Nanobody substitutions against a DUF3224 domain-containing protein

The starting nanobody covered a largely nonpolar surface of strands and adjoining loops on its target, a DUF3224 domain-containing protein from Actinomycetes. All structures and effects on binding described here came from computation, not from experiment.

Target sequence: MGKTATGTMKWEPWQPQPYAVQDGGPVLSRGTVVNHYTGDLVATGALECLVLTEADGTSPFQGLERVTGSLDGRQGSFVFRLDGVVRPGTAEATLTVVPDSGTGDLKGLRGEARYTSGNVGPDGHAEFTFEYELD

Starting nanobody: EVQLVESGGGLVQPGGSLRLSCAASGFKSKIDWSAWFRQAPGKEREFVAESFFGSFIIYGASVVGRFTMSRDDSKNTVYLQMNSLRAEDTAVYYCAAADSETSGGGYFYWGQGTLVTVSS

Here is the predicted structure of the unmutated complex.
């Protein structure tokens, strides 16, 4: 029987670091982001991501995030694989638990989360929903 | 009524600098997103930069490393610092912005544009 966790995620300020710039083409950047989860997941995430910025500003990104903390009171860590897109004025992502990445009381964790934010400005947060199972 | 007014455009020599301003009024809450776009004669509108305030800034390929976005919350004004200007930067520059209510609905507003000409 699956469970649903909800909450917010706030990120510390960061800046994509361009590493490949193609004349007339997309910008490739990398980022290191610290995320703070509150709600049913109380945790800190360490995200390493790659961002591709297209000519119209659409910026798909992918990354791996080690999340350490408490999920519905269960202590441990796990890894999210992130796939998302930033568009002018909006952001959204799907986050998938990497199989066998759970530790402690989160061993065997599997699931998928997503967030959508039309406001990533001064408050710097997104609402998330996480559907998960533990064996 | 929401208004975005760009200023600071003009004629500048290659290698020079300009600072564009986008003064915002009429928003119901604090601006939390803004962007700059440009359109050169005969070309489609090109993304220049966007800022998710309090988070991060993304730059387009043609300007990364040369242009910087910033803001002054006390004046509700967004800036684009343009350094190392080139002839291909010649364009009408448009700002766009949204507050939390409009960005949450996927809407943003545009300014009227300001002309930047980079020429010897």
């Amino acid at each position: 029987m699956g469970k649903t966790a909800t909450g917010t995620m706030k990120w510390e300020p960061w800046q994509p670091q361009p590493y490949a710039v193609q004349d007339g083409g997309p910008v490739l950047s990398r980022g290191t982001v610290v995320n703070h989860y509150t709600g049913d997941l109380v945790a800190t995430g360490a995200l390493e991501c790659l961002v591709l910025t297209e000519a119209d500003g659409t910026s798909p990104f992918q990354g791996l995030e080690r999340v350490t903390g408490s999920l519905d009171g269960r202590q441990g860590s796990f890894v999210f694989r992130l796939d998302g897109v930033v568009r002018p004025g909006t952001a959204e992502a799907t986050l998938t638990v990497v199989p066998d990445s759970g530790t402690g009381d989160l061993k065997g964790l599997r699931g998928e989360a997503r967030y959508t934010s039309g406001n990533v400005g001064p408050d710097g947060h997104a609402e998330f929903t996480f559907e998960y199972e533990l064996d | 009524e929401v208004q975005l007014v760009e200023s600071g455009g003009g004629l500048v020599q290659p290698g020079g600098s300009l600072r564009l301003s986008c003064a915002a009024s009429g928003f119901k809450s604090k601006i939390d997103w803004s962007a700059w776009f440009r359109q050169a004669p005969g070309k489609e509108r090109e993304f220049v930069a966007e800022s998710f305030f309090g988070s991060f800034i993304i730059y387009g390929a043609s300007v990364v490393g040369r242009f910087t976005m910033s803001r002054d919350d006390s004046k509700n004004t967004v800036y684009l610092q343009m350094n190392s200007l080139r002839a291909e930067d010649t364009a009408v520059y448009y700002c766009a912005a949204a507050d939390s209510e409009t960005s949450g609905g996927g809407y943003f507003y545009w300014g009227q544009g300001t002309l930047v000409t980079v020429s010897s």

Numbering is sequential along each chain and follows no antibody scheme. At the start, the binder's CDR2 lay against target Trp11, Trp14, Thr53 and Val86, its CDR1 met the loops around target Pro88 and Pro122, and its framework residues Phe47 and Val64 extended the contact. Every substitution was made in the binder, on the running best of the time.

Variant 1. With Phe52→Glu and Phe56→Tyr in CDR2, the predicted grip on the target loosened sharply. Binder Phe52 had rested against target Val86, Gly89 and Val120, and Phe56 against target Trp14 and Val86. The variant could not be placed reliably. A carboxylate and a hydroxyl probably suited this nonpolar patch poorly, though their effects were not separated.

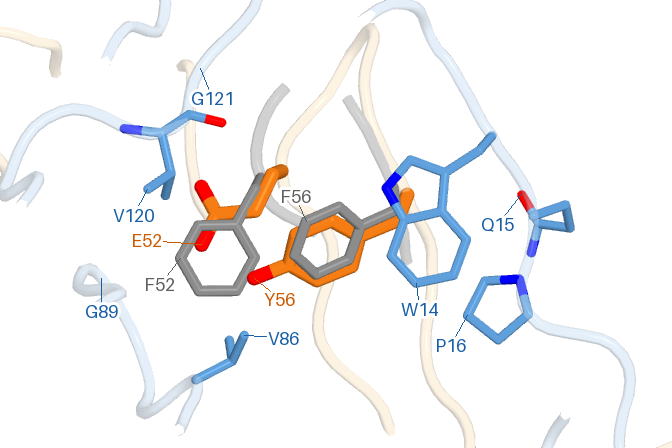
Phe52→Glu and Phe56→Tyr near target Trp14, Val86 and Val120, with old side chains gray, new ones orange and target residues blue. These views use one predicted model apiece and draw its polar contacts as dashes; the text counts only contacts that most of the models share.

Variant 2. Computed scoring placed Ile58→Leu, in CDR2, above the running best. The side chain traded target Thr53 and Val86 for Pro16 and Val51, suggesting that moving its branch point outward improved the fit. Binder Phe108 also gained target Pro88, while binder Asp32 lost target Pro122. Leu58 was carried forward.

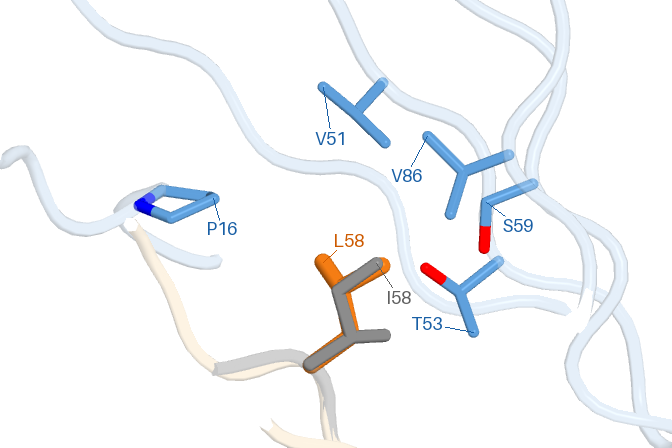
Ile58→Leu among target Pro16, Val51, Thr53 and Val86.

Variant 3. For Phe53→Met and Ile57→Phe in CDR2, with Ser100→Thr in CDR3, the predicted binding verdict was favorable. Binder positions 53 and 100 had only grazed the surface. Now flexible Met53 lay against target Trp11, Val120 and Gly124, and Thr100 against target Gly118 and Val120. Phe57 kept the backbone hydrogen bond to target Gln15 and added packing there. Broader contact may explain the gain, but no single substitution could be credited. All three were kept.

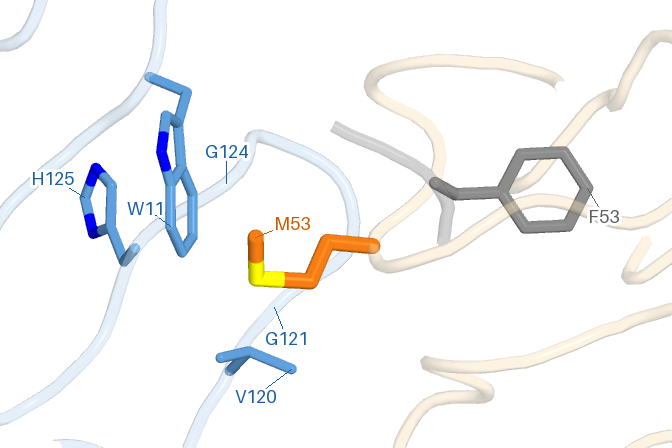
Phe53→Met near target Trp11, Val120 and Gly124, with the old binder laid onto the new pose.

Variant 4. The model indicated impaired binding for Phe52→Val, Met53→Phe and Phe57→Pro. The smaller Val52 kept target Val86 but lost Ala91 and Ser117. Pro57, which restricts the backbone and lacks an amide hydrogen, lost the hydrogen bond to target Gln15. Phe53 reached target Ala91, Tyr115 and Ser117, apparently without compensating. None was retained.

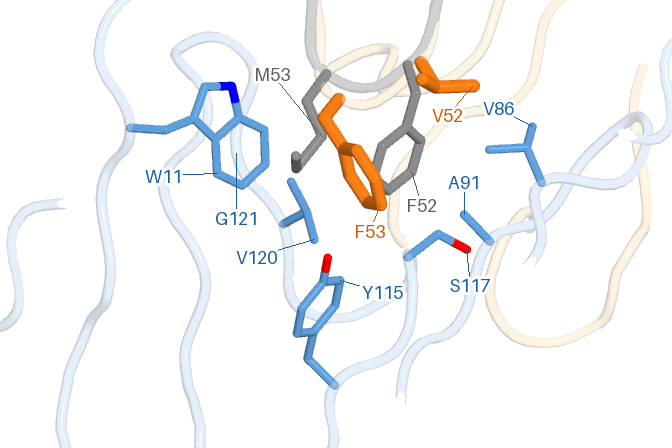
Met53→Phe and Phe52→Val beside target Trp11, Val86, Ala91 and Ser117.

Variant 5. Phe56→Tyr alone was predicted to be strongly affinity-reducing. The ring stayed on target Trp14 but exchanged Pro16 for Val86, and binder Glu50 lost its packing against target Gly57. Since tyrosine adds only a hydroxyl, the cost of burying that polar group was a plausible cause. Phe56 stayed.

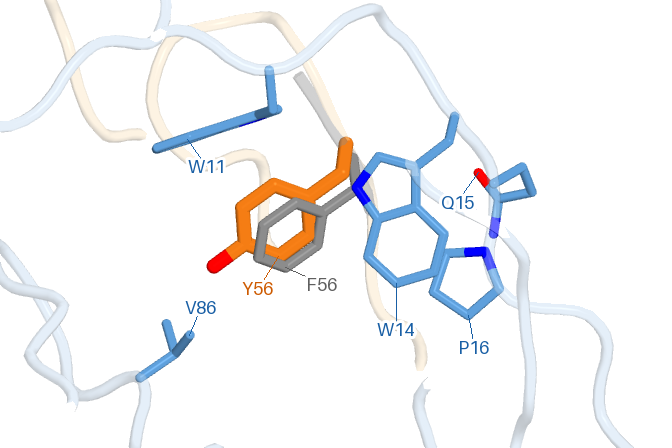
Phe56→Tyr beside target Trp14, Pro16 and Val86.

Variant 6. With Leu58→Val and Tyr59→Trp in CDR2 and Ser103→Gly in CDR3, the modelled grip loosened greatly. The shorter Val58 met target Thr53 instead of Pro16 and Val51. Trp59 settled against target Gln15, but binder Phe57 lost its hydrogen bond to that residue. Binder position 103 remained marginal. The CDR2 losses offered the likeliest explanation, and the variant was dropped.

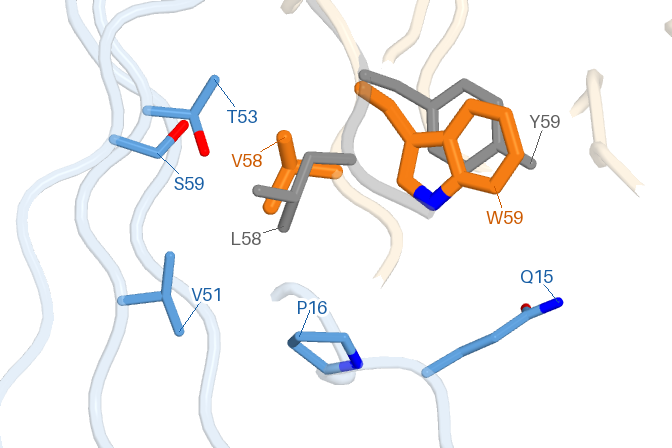
Leu58→Val and Tyr59→Trp near target Gln15, Pro16, Val51 and Thr53.

Variant 7. Computed scoring put Gly104→Asn, in CDR3, about level with the running best. Where glycine had skimmed target Ser117 and Gly118, asparagine hydrogen-bonded to the Gly118 backbone, and binder Ser103 gained a bond to the backbone of target Gly89. These bonds may merely have replaced bonds to water. Gly104 stayed.

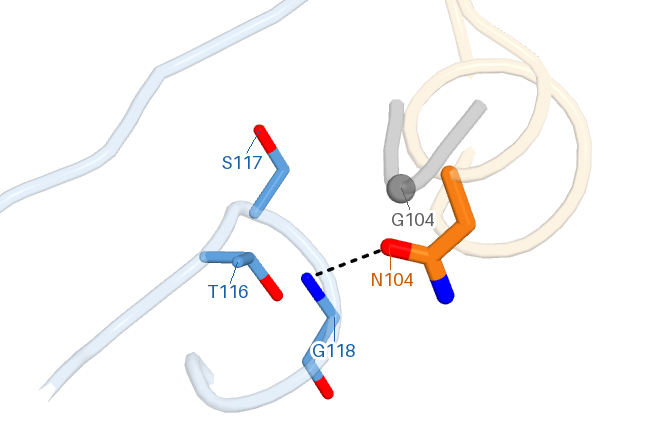
Gly104→Asn beside target Thr116, Ser117 and Gly118.

Variant 8. For Gly54→Val in CDR2, with Leu58→Asn and Thr100→Trp, the predicted verdict was strongly unfavorable. Binder Gly54 had made no steady contact, whereas Leu58 had covered target Pro16 and Val51, and Thr100 target Gly118 and Val120. No dependable pose emerged, so polarity at 58 and bulk at 54 or 100 all remained possible causes. The variant was discarded.

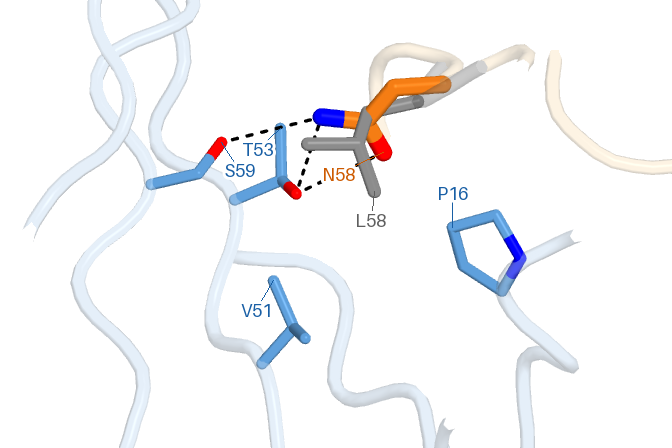
Leu58→Asn near target Pro16, Val51 and Thr53.

Variant 9. Model output for Phe56→Leu showed impaired binding. Leucine still touched target Trp14 and Pro16, although binder Phe52 lost target Ser117. A flat aromatic face probably matched the tryptophan and proline rings better than a smaller, branched side chain did. Phe56 was retained.

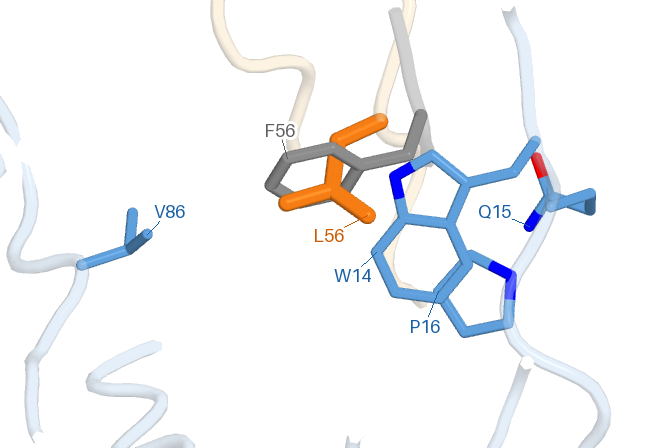
Phe56→Leu beside target Trp14, Pro16 and Val86.

Variant 10. Leu58→Gly, with Ala98→Pro and Ser103→Thr in CDR3, was predicted to reduce affinity greatly. Without a side chain, position 58 gave up target Pro16 and Val51, and Thr103 made no steady contact. Binder Phe57 lost its bond to target Gln15, and binder Phe108 lost target Pro88. New contacts, including Pro98 with target Gly89 and binder Trp33 with target Val86 and Arg87, apparently fell short of compensating. Nothing was kept.

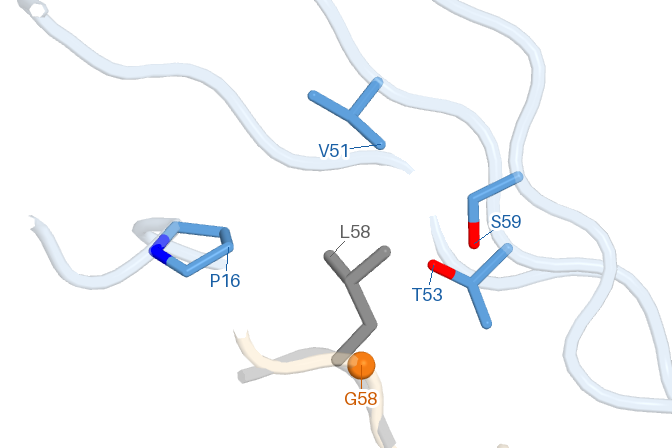
Leu58→Gly near target Pro16, Val51 and Thr53.

Variant 11. With Asp32→Ser in CDR1 and Phe108→Leu in CDR3, the predicted grip tightened. Ser32 gave up the aspartate's contact with target Val120, Leu108 kept target Pro88 but lost Gly89, and binder Phe52 gained target Trp11. Removing a charge beside a valine may have helped, but the contacts did not clearly explain the gain. Both substitutions were carried forward.

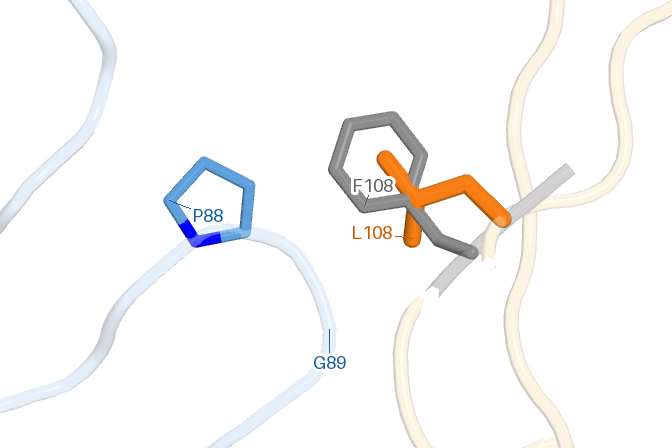
Phe108→Leu beside target Pro88 and Gly89.

Variant 12. Computed scoring placed Phe52→Ile with Leu58→Asp far below the running best. Binder Phe52 had contacted target Trp11, Ala91 and Ser117, and Leu58 target Pro16 and Val51. The new pose was too uncertain to read. Losing a ring and bringing charge to a nonpolar patch were both plausible costs, and neither substitution was kept.

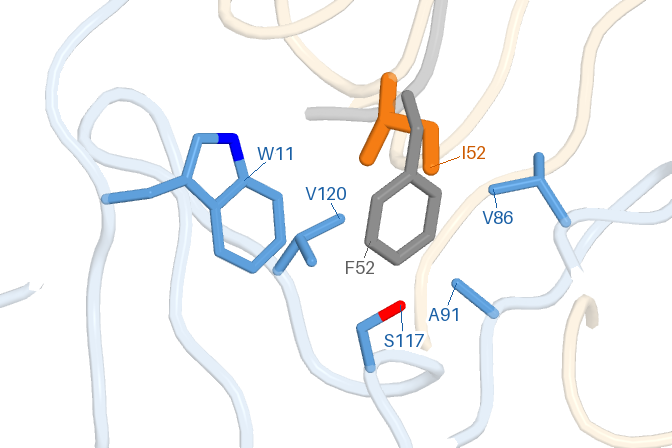
Phe52→Ile near target Trp11, Ala91 and Ser117.

Variant 13. For Phe56→Trp, Phe57→Leu and Ser103→Asp, the computed binding verdict was strongly unfavorable. Trp56 left target Pro16 and reached Trp11, Val51 and Phe61. Leu57 lacked the hydrogen bond to target Gln15, Asp103 made no steady contact, and binder Phe52 exchanged target Ser117 for Val86. The larger ring may have displaced CDR2 despite touching more surface. The running best stood.

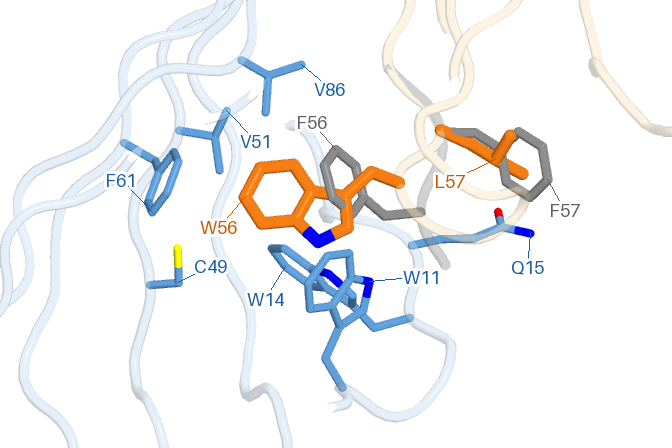
Phe56→Trp and Phe57→Leu near target Trp11, Trp14, Gln15 and Phe61.

Variant 14. The model indicated severely impaired binding for Phe56→Trp and Phe57→Leu combined with Ala98→Val. Trp56 again left target Pro16, and Leu57 again lacked the Gln15 bond. Val98 met target Gly89 and binder Gly54 bonded to target Gln15, but binder Phe52 lost target Ala91 and Ser117. The repeated result pointed toward the shared pair of substitutions, and the variant was dropped.

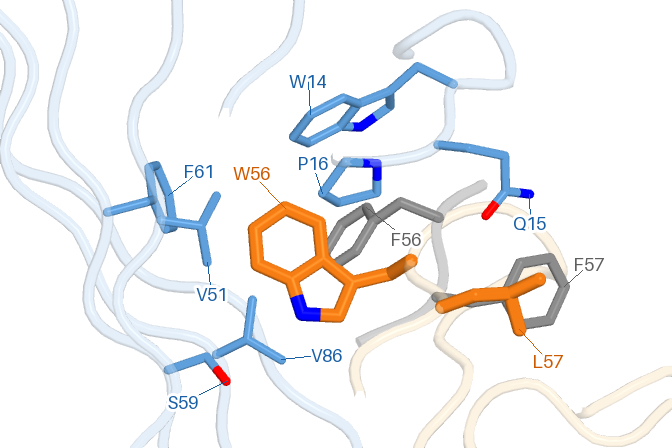
Phe56→Trp and Phe57→Leu near target Trp14, Gln15, Pro16 and Val51.

Variant 15. Phe57→Leu alone was predicted to be affinity-reducing. Leucine still lay against target Gln15, but the backbone hydrogen bond there disappeared, as did the one between binder Ser55 and target Trp14. Isoleucine had supported both bonds, so side-chain shape seemed to matter for backbone alignment. The milder loss than in variants 13 and 14 suggested that Trp56 had added its own cost. Phe57 stayed.

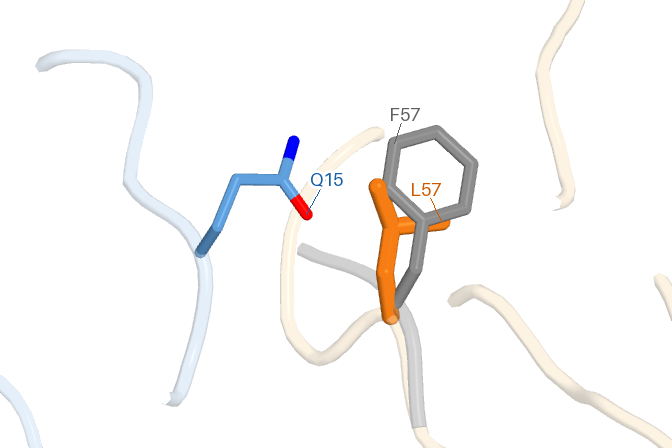
Phe57→Leu beside target Gln15.

Variant 16. With Ser103→Thr, the predicted grip neither tightened nor loosened appreciably. Serine had brushed target Gly89, Thr90, Ser117 and Gly118, while threonine made firmer contact with Ser117. An extra methyl group at this loosely engaged position apparently mattered little, and it was not adopted.

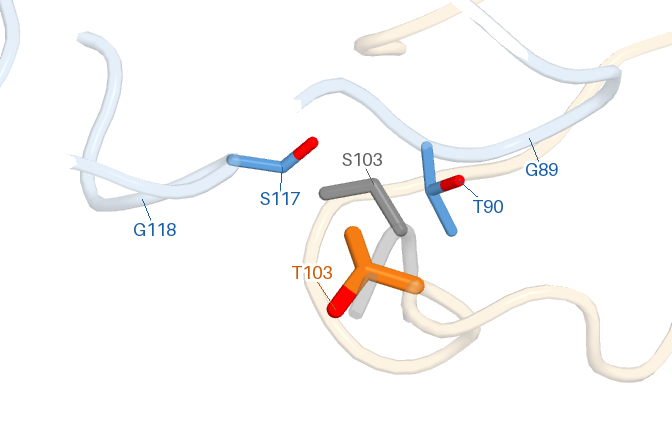
Ser103→Thr near target Gly89, Thr90, Ser117 and Gly118.

The best design overall was variant 11, carrying Asp32→Ser, Phe53→Met, Ile57→Phe, Ile58→Leu, Ser100→Thr and Phe108→Leu. Its predicted binding was far better than that of the starting design, and its interface was modelled with confidence.

Final nanobody: EVQLVESGGGLVQPGGSLRLSCAASGFKSKISWSAWFRQAPGKEREFVAESFMGSFFLYGASVVGRFTMSRDDSKNTVYLQMNSLRAEDTAVYYCAAADTETSGGGYLYWGQGTLVTVSS

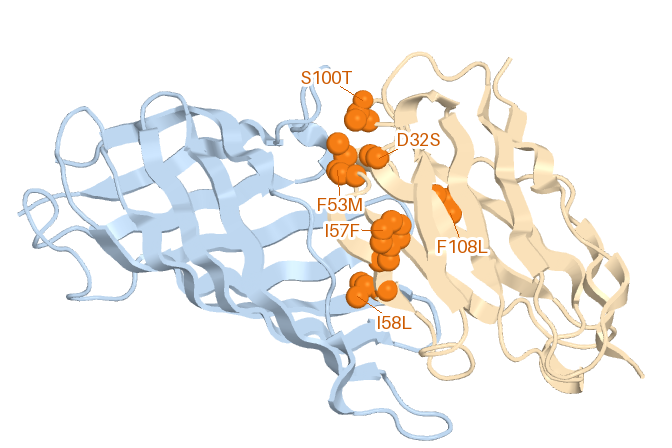
The whole final complex, with the target pale blue, the binder pale orange and side chains that differ from the start as orange spheres.

The predictions favored a binder led by a hydrophobic, closely fitted CDR2. Single substitutions supported Phe56 against target Trp14, Pro16 and Val86, Phe57 along target Gln15, and Leu58 against target Pro16 and Val51, with the backbone hydrogen bonds to target Trp14 and Gln15 intact. Phe52, against target Trp11, Ala91 and Ser117, also appeared important, although it was only replaced in combinations. Ser32, Met53, Thr100 and Leu108 were likewise favored only within groups. Binder Trp33, Phe47, Glu50 and Val64 completed the interface but were never varied.

The predictions disfavored tyrosine or leucine at binder position 56 and leucine at 57, as well as combinations that put tryptophan at 56, removed the ring at 52, or made 58 smaller or polar. Extra contacts at 103 and 104 brought no clear benefit, so the modelled preference was for preserving the fit of CDR2 over simply adding contacts.